# Fitting a nanobody to a DUF5615 protein

A surface that mixes aromatic rings, acidic groups and exposed backbone poses a difficult chemical problem: a binder must cover the nonpolar parts while replacing the hydrogen bonds that the polar parts made with water. The site considered here, on a DUF5615 domain-containing protein from Halobacteriales, was such a surface. All structures and binding outcomes below were computed, and none came from an assay.

Target sequence, possibly one domain of the protein: MERLSLLVDEHVPRVFTGALRSTGFDVTTAQERYGQESVDSSILDDCAETGTVVLTNDRDFVRMANERDHAGVVMYTDRRFRLDDPTNAAGALVEMNRYYSKDGMANTVEWLDNWR

Starting nanobody: QVQLQESGGGLVQAGESLRLSCAASGGTSSIYAMGWFRQAPGKEREFVASIDRRGRTNYAMDFVKGRFTISRDNSKNTLYLQMNSLKPEDTAVYYCAAQTDYLTTILPAVWSYWGQGTQVTVSS

The predicted pose of the binder on its target:
Amino acid sequence: MERLSLLVDEHVPRVFTGALRSTGFDVTTAQERYGQESVDSSILDDCAETGTVVLTNDRDFVRMANERDHAGVVMYTDRRFRLDDPTNAAGALVEMNRYYSKDGMANTVEWLDNWR
Amino acid sequence: QVQLQESGGGLVQAGESLRLSCAASGGTSSIYAMGWFRQAPGKEREFVASIDRRGRTNYAMDFVKGRFTISRDNSKNTLYLQMNSLKPEDTAVYYCAAQTDYLTTILPAVWSYWGQGTQVTVSS
Repeated sequence: MERLSLLVDEHVPRVFTGALRSTGFDVTTAQERYGQESVDSSILDDCAETGTVVLTNDRDFVRMANERDHAGVVMYTDRRFRLDDPTNAAGALVEMNRYYSKDGMANTVEWLDNWR
Repeated sequence: QVQLQESGGGLVQAGESLRLSCAASGGTSSIYAMGWFRQAPGKEREFVASIDRRGRTNYAMDFVKGRFTISRDNSKNTLYLQMNSLKPEDTAVYYCAAQTDYLTTILPAVWSYWGQGTQVTVSS
């Protein structure tokens, strides 16, 4: 299965983004790509054009995903990072990717906490 | 409470088509997504297809692609699954499901509302 392309927000621990990259995900941080000046709707629209899944804890992305087409949104909660080490949390995303292709993620809102 | 009732199951021969229906009632304005799952004898319930409030669809990757089509008639609050080129491996109880949270997961345990199921049997 081809690995998903991910845009992660700045609240994701660096150890988690490192674990994701180690398992083969294409990961870009919002800070690297947009800095601090982008609006969330522009980010979601840009990711839709590049087939990039947004990984975020910001619930505004759920509202926006209901209002517009997108390439996928994966929500996480702070509980995920407090309860799991970075490898276990990255493993949850790997398991999810076994069931979702890039096309299959289109217009999907998933919650990482539902995966092990 | 959302209530779901499937219909349209039955016995068909391999290669034939069948259309399942699922009528939704009770609190239907709160439904974000509807989906079809199936459970073959001795197997776990598995995702078949989903459709959300905006009409966006998702399909299980391997066994349904190109053969099954999910659709929804908003005026009738009815979900459909068109199943073409049926195979004996498609024999299962088919379940309609609904979700009121803003998500479209393939995980059965997350879906809030379920119908009682309709049997589809495909003979060779």

Residues are numbered sequentially along each chain, not by an antibody scheme. In the starting model, the nanobody's CDR1 and CDR2 faced the target around Asn66 and Asp69, while CDR3 ran along a target strand and reached neighboring aromatic residues. Each variant was compared with the best design so far, called the parent sequence, and its edits were kept only if it improved on that design.

## 1. Y32S and R54N

Y32S and R54N together were predicted to destabilize the complex greatly. In the parent sequence, Tyr32 of CDR1 lay against target Asn66, and Arg54 of CDR2 formed a salt bridge with target Asp69. The variant could not be placed reliably. Serine lacks the ring and asparagine the charge, so either loss may have mattered.

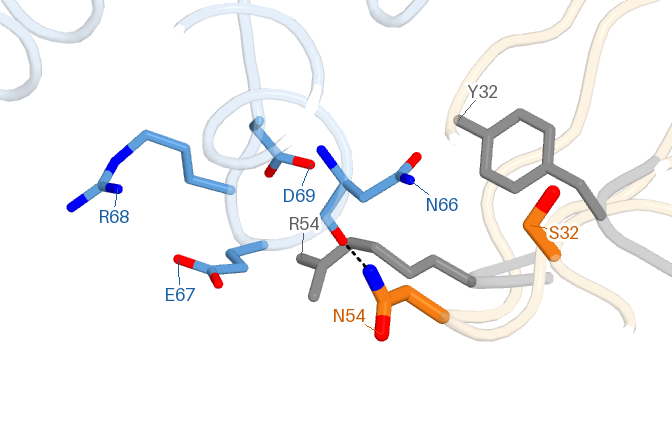
R54N and Y32S near target Asn66, Glu67 and Asp69, with old side chains gray, new ones orange and target residues blue. Each close-up shows one of several predicted models, with close polar atoms joined by dashes; the description keeps to bonds found in a majority of the models.

## 2. A33R, I106G and S112A

The combination of A33R, I106G and S112A was predicted to destabilize the complex, and its binding geometry was uncertain. Binder Ala33 and Ser112 had made no consistent contact, but Ile106 in CDR3 had nestled against target Tyr99, Tyr100 and Trp115. Glycine leaves no side chain to cover those rings, which made I106G the likeliest cause.

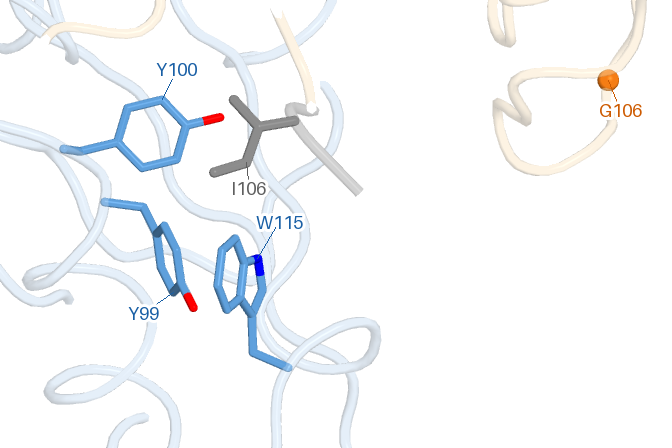
I106G, laid onto the parent's pose, beside target Tyr99, Tyr100 and Trp115.

## 3. Y32F and T105I

With Y32F and T105I, the prediction was a less stable complex. Phenylalanine kept the ring that had met target Asn66, but isoleucine removed the hydroxyl of CDR3 Thr105, which had hydrogen-bonded to target Glu110. A carboxylate is poorly served by a hydrocarbon neighbor, although no dependable model emerged to confirm this explanation.

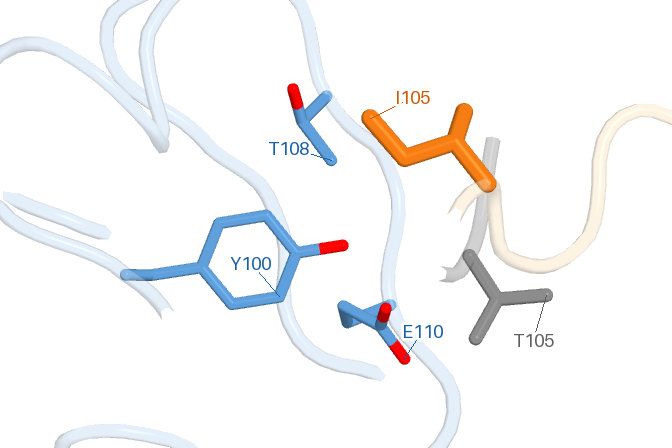
T105I with target Tyr100, Thr108 and Glu110.

## 4. R56L and T104R

A large destabilization was predicted for R56L with T104R. Arg56 in CDR2 had hydrogen-bonded to the backbone of target Ala65 and Arg68, paired with Asp69 and rested on Asn107. Leucine can supply none of those polar interactions. CDR3 Thr104 had bonded backbone to backbone with target Val109, a pairing that arginine could keep in principle, but the variant's position was unresolved.

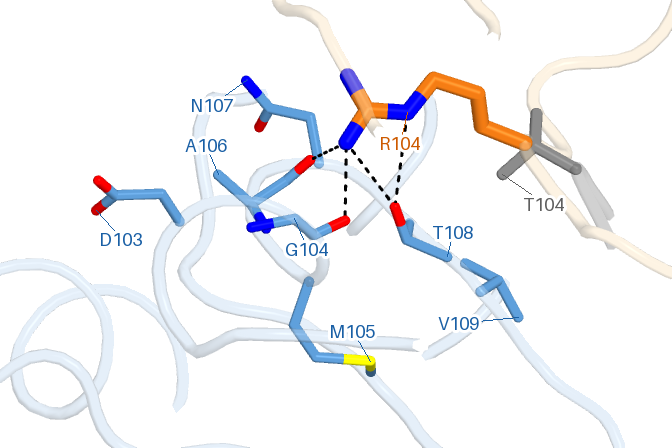
T104R near target Asn107, Thr108 and Val109.

## 5. Y32I and L107V

Y32I paired with L107V was predicted to destabilize the complex and gave no trustworthy arrangement. Binder Tyr32 had covered target Asn66, and Leu107 in CDR3 had leaned on target Asn114 and Trp115. Both replacements are shorter and branch close to the backbone, so they may have fallen short of these surfaces.

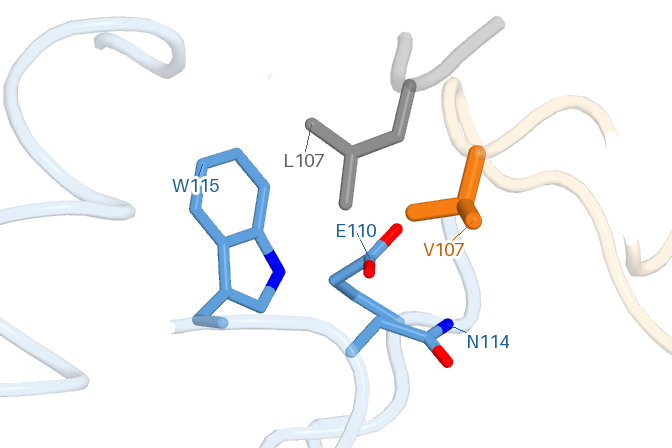
L107V beside target Glu110, Asn114 and Trp115.

## 6. Y32F and R56D

Combining Y32F with R56D was predicted to destabilize the complex severely. The first edit removed only a hydroxyl from the ring near target Asn66. The second put a negative charge where arginine had engaged target Asp69 and backbone carbonyls. Repulsion was a plausible cause, though the new contacts could not be established.

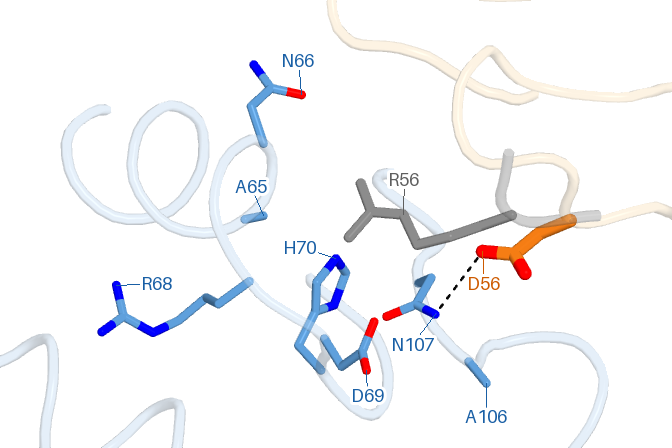
R56D among target Ala65, Arg68, Asp69 and Asn107.

## 7. T105F and I106T

The adjacent CDR3 edits T105F and I106T brought a steep fall in predicted stability, with no well-defined pose. Phenylalanine could not replace the hydrogen bond to target Glu110, while threonine brought a hydroxyl to the position facing target Tyr99, Tyr100 and Trp115. The pair probably reversed the polar and nonpolar pattern that this stretch needed.

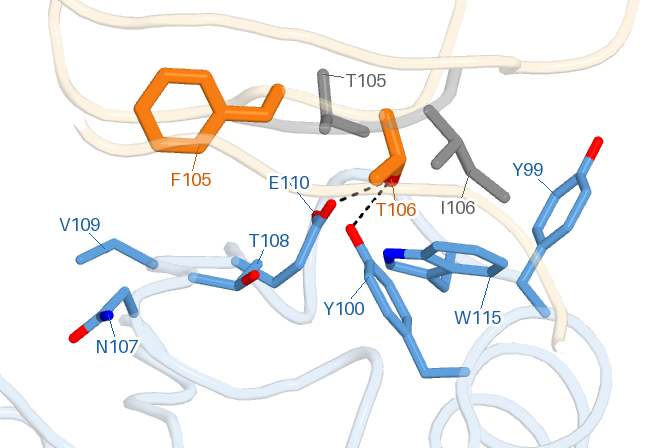
I106T and T105F with target Tyr99, Tyr100, Glu110 and Trp115.

## 8. R54T, R56Y and L103I

R54T, R56Y and L103I were predicted to leave the complex much less stable. Both CDR2 arginines had paired with target Asp69, and both charges were now gone. CDR3 Leu103, which had contacted target Val109 and Trp111, changed only in shape. The charge loss seemed the stronger explanation, but the model was too uncertain to tell.

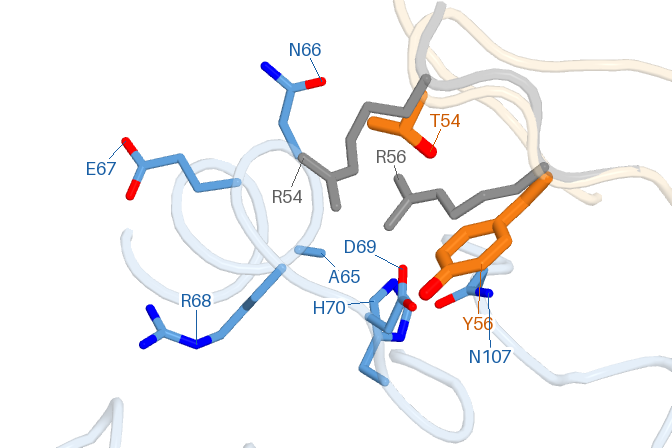
R56Y and R54T, laid onto the parent's pose, near target Ala65, Arg68 and Asp69.

## 9. R56K and Y102R

For R56K with Y102R, the predicted destabilization was large, and the nanobody had no clear placement. Lysine kept the charge of binder Arg56 but lacked the flat guanidinium group that can bridge several acceptors. Meanwhile, CDR3 Tyr102, which had lain on target Val62, became charged. The result therefore could not show whether charge alone sufficed at position 56.

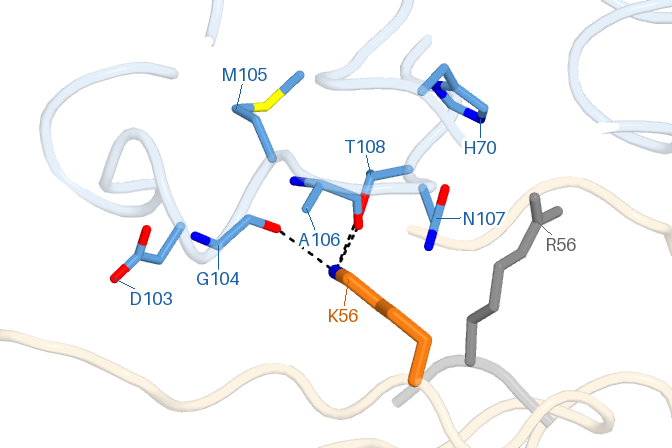
R56K near target His70, Ala106 and Asn107.

## 10. R54S, R56L and T105R

Together, R54S, R56L and T105R were predicted to destabilize the complex strongly. The edits removed the salt bridges to target Asp69 and the hydroxyl that had bonded to target Glu110. Arginine at binder position 105 might have paired with that glutamate, but no credible pose supported this, and any gain evidently failed to offset the losses.

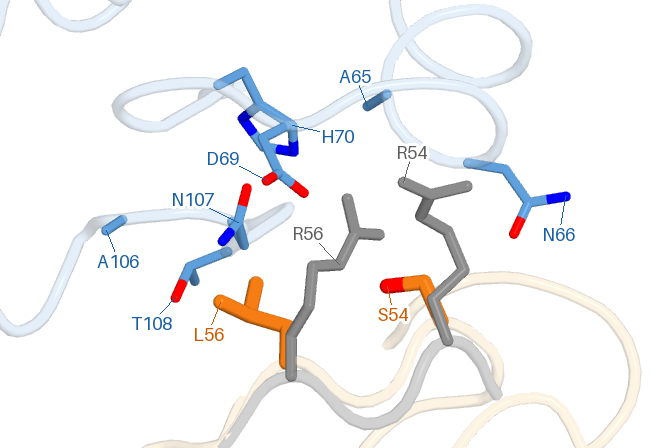
R56L and R54S, laid onto the parent's pose, near target Ala65, Asn66 and Asp69.

## 11. A33R, I106A and P108V

Predicted stability dropped sharply with A33R, I106A and P108V, and the docking was ambiguous. Alanine offered only a methyl group to target Tyr99, Tyr100 and Trp115. Binder Ala33 and Pro108 had no persistent target contacts, but adding bulk at one and removing the rigid ring at the other could have reshaped CDR3.

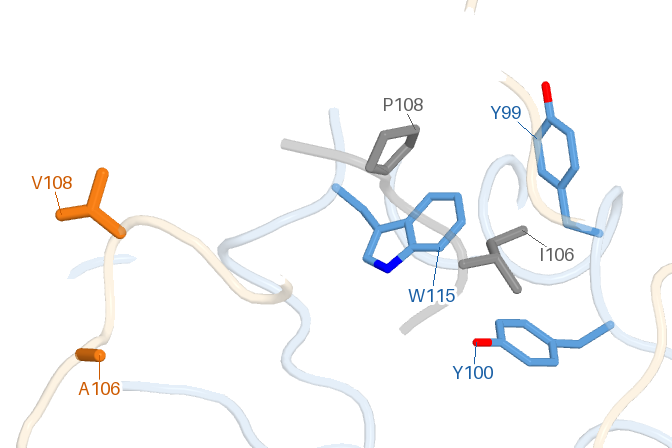
I106A and P108V, laid onto the parent's pose, with target Tyr99, Tyr100 and Trp115.

## 12. L103A and I106V

L103A and I106V were predicted to stabilize the complex, and this variant became the parent sequence. Binder Val106 preserved the packing on target Tyr99, Tyr100 and Trp115, along with the backbone hydrogen bond to Tyr100. Binder Ala103 only grazed target Val109 and Trp111, so leucine's packing there appeared dispensable. These contacts did not explain the gain itself.

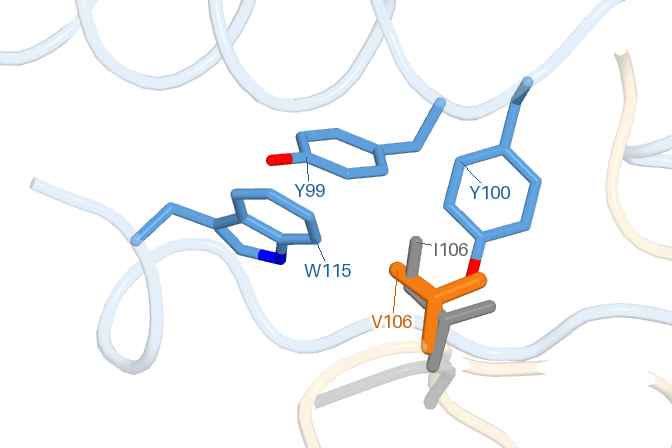
I106V against target Tyr99, Tyr100 and Trp115.

## 13. N58P, Y102D and L107F

N58P, Y102D and L107F were predicted to destabilize the complex substantially, leaving its structure in doubt. Proline removed the CDR2 amide that had hydrogen-bonded to target Thr108. Aspartate brought a charge toward nonpolar target Val62, and phenylalanine added bulk beside target Asn114 and Trp115. Any of these could have been responsible.

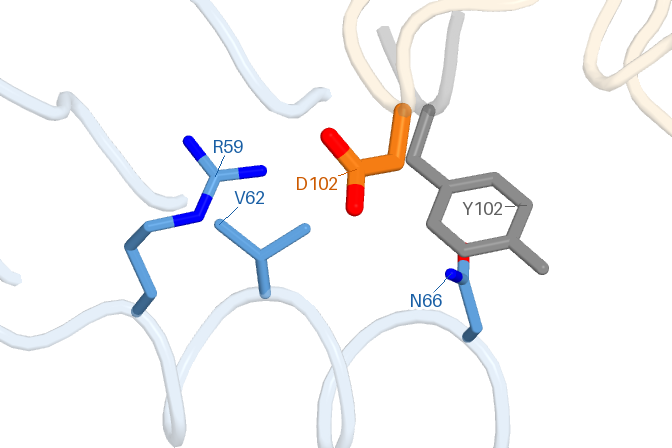
Y102D near target Arg59, Val62 and Asn66.

## 14. R56E, A103F and L107A

A far less stable complex was predicted from R56E, A103F and L107A. Glutamate reversed the charge facing target Asp69, phenylalanine enlarged a residue that had only brushed target Val109 and Trp111, and alanine shortened the reach toward target Trp115. Without a reliable structure, repulsion, crowding and lost packing all remained possible.

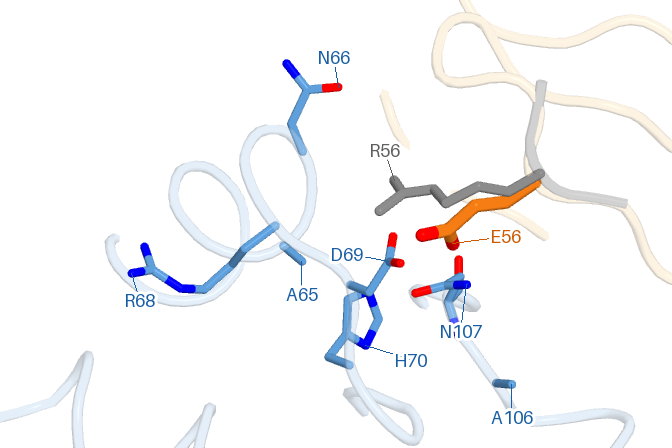
R56E, laid onto the parent's pose, near target Ala65, Arg68 and Asp69.

## 15. D52E and L107T

D52E with L107T was predicted to cause a major destabilization, and no convincing binding mode appeared. Asp52 in CDR2 had scarcely reached target Asn107, so its contacts said little about lengthening it. Threonine at binder position 107 was smaller and more polar than leucine, and probably covered target Asn114 and Trp115 less well.

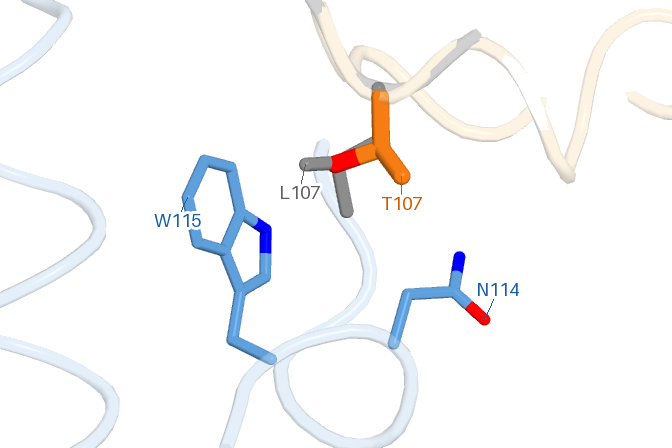
L107T, laid onto the parent's pose, beside target Asn114 and Trp115.

## 16. D52E, N58Q and V106I

D52E, N58Q and V106I, each adding a single carbon, were predicted to destabilize the complex greatly. The variant could not be positioned with confidence. Isoleucine had already fitted against the target's aromatic rings in the starting design, which cast more suspicion on CDR2. Glutamine may have missed the hydrogen bond to target Thr108, or glutamate may have crowded its neighbors.

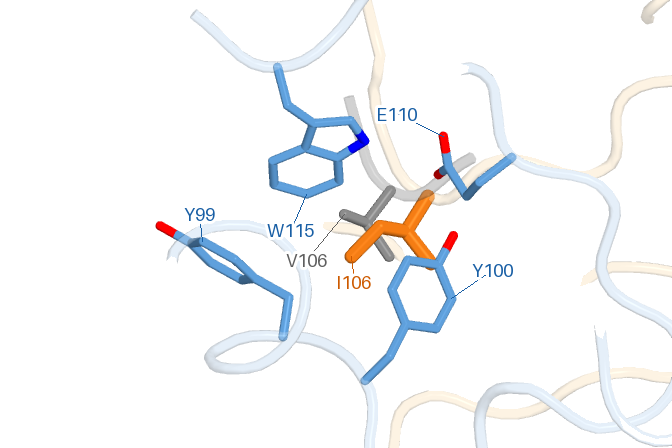
V106I with target Tyr99, Tyr100 and Trp115.

## 17. N58K, D101S and A109K

The edits N58K, D101S and A109K were predicted to stabilize the complex and were carried into the parent sequence. Binder Lys58 kept a hydrogen bond to target Thr108, lay against Tyr100 and Thr108, and reached the backbone of Gly104 and Ala106. In CDR3, Lys109 replaced an uninvolved alanine, resting on target Asn114 and bonding to its backbone. Binder Tyr102 also gained contact with target Asn66, while Ser101, like the aspartate before it, made no steady contact.

Long, flexible donors suit exposed carbonyls, and all three edits made the binder more positive toward an acidic target. Either effect may have helped, and no single edit could be credited.

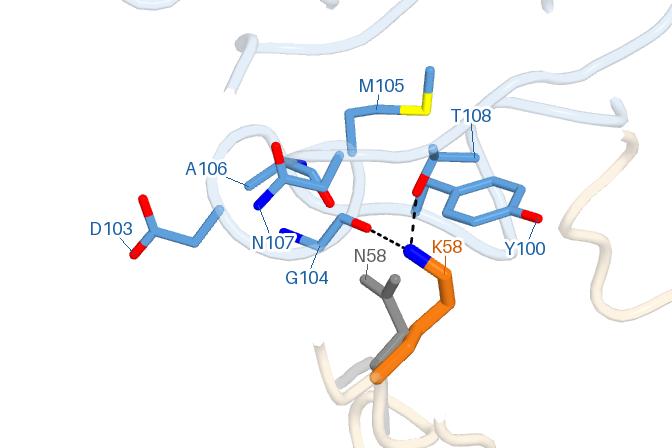
N58K with target Tyr100, Gly104, Ala106 and Thr108.

## 18. A103G, T104I and L107F

A103G, T104I and L107F were predicted to destabilize the complex heavily, with no secure placement. Binder Thr104 now engaged the backbone of target Val109 through both its own backbone and its side chain, and isoleucine lacks the necessary hydroxyl. Glycine may also have loosened CDR3, and phenylalanine may have fitted poorly beside target Trp115.

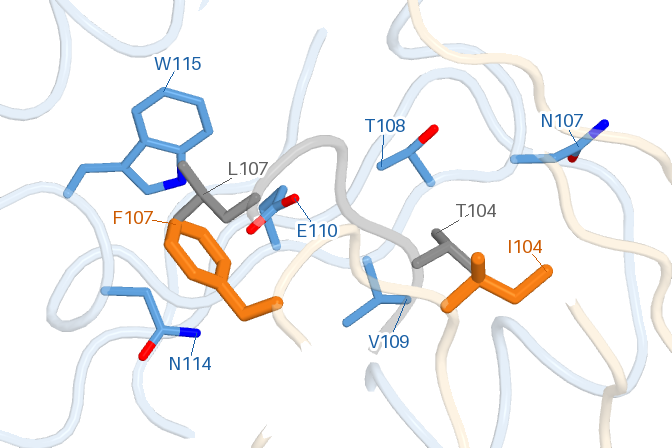
T104I and L107F near target Val109, Asn114 and Trp115.

## 19. Y102A and A103S

With Y102A and A103S, the complex was predicted to become more stable, and both edits were kept. Binder Ala102 gave up tyrosine's packing on target Val62 and Asn66 but formed a backbone hydrogen bond with target Trp111. Binder Ser103 still only skimmed target Val109 and Trp111, and Lys58 lost its packing on target Thr108. Removing the large ring may have let CDR3 settle closer to the target strand, though the edits were not tested separately.

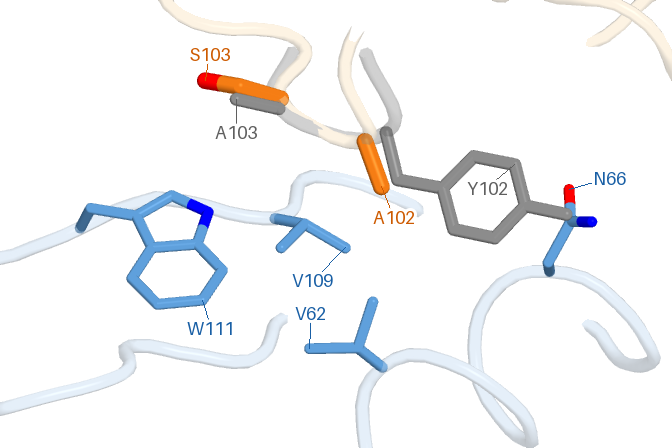
Y102A and A103S near target Val62, Asn66, Val109 and Trp111.

## What this target wants from a binder

Variant 19 was the best overall, carrying N58K, D101S, Y102A, L103S, I106V and A109K. It was predicted to form a much more stable complex than the starting design, with moderate confidence in the modelled interface.

Final nanobody: QVQLQESGGGLVQAGESLRLSCAASGGTSSIYAMGWFRQAPGKEREFVASIDRRGRTKYAMDFVKGRFTISRDNSKNTLYLQMNSLKPEDTAVYYCAAQTSASTTVLPKVWSYWGQGTQVTVSS

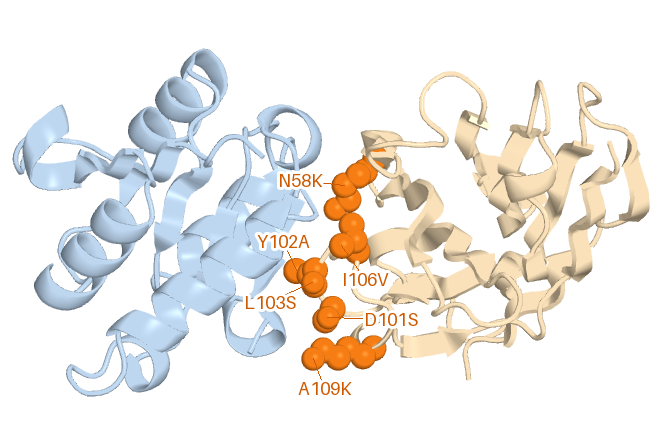
The final complex, with the target pale blue, the binder pale orange and side chains that differ from the start as orange spheres.

The predictions favored a CDR3 that hydrogen-bonded along the target strand, with small residues at binder positions 102 and 103 and threonines at 104 and 105 serving target Val109 and Glu110. Beyond these, branched hydrocarbon side chains suited the aromatic patch: valine or isoleucine at 106, and leucine at 107. Framework Met61 covered the same tyrosines and binder Val110 met target Asn114, though neither was varied.

Around this core, the models favored positively charged donors: Arg56 for target Asp69 and nearby carbonyls, Lys58 for target Thr108, and Lys109 for the backbone of target Asn114. Binder Tyr32 stayed on target Asn66, while Arg54 ended against target Glu67 and its backbone, no longer paired with Asp69.

The predictions argued against replacing Arg56, especially with an acid, shrinking position 106 below valine or making it polar, exchanging Leu107, and removing the hydroxyls at 104 and 105. Because every variant combined several edits, these preferences remained inferences, best supported where the same position recurred.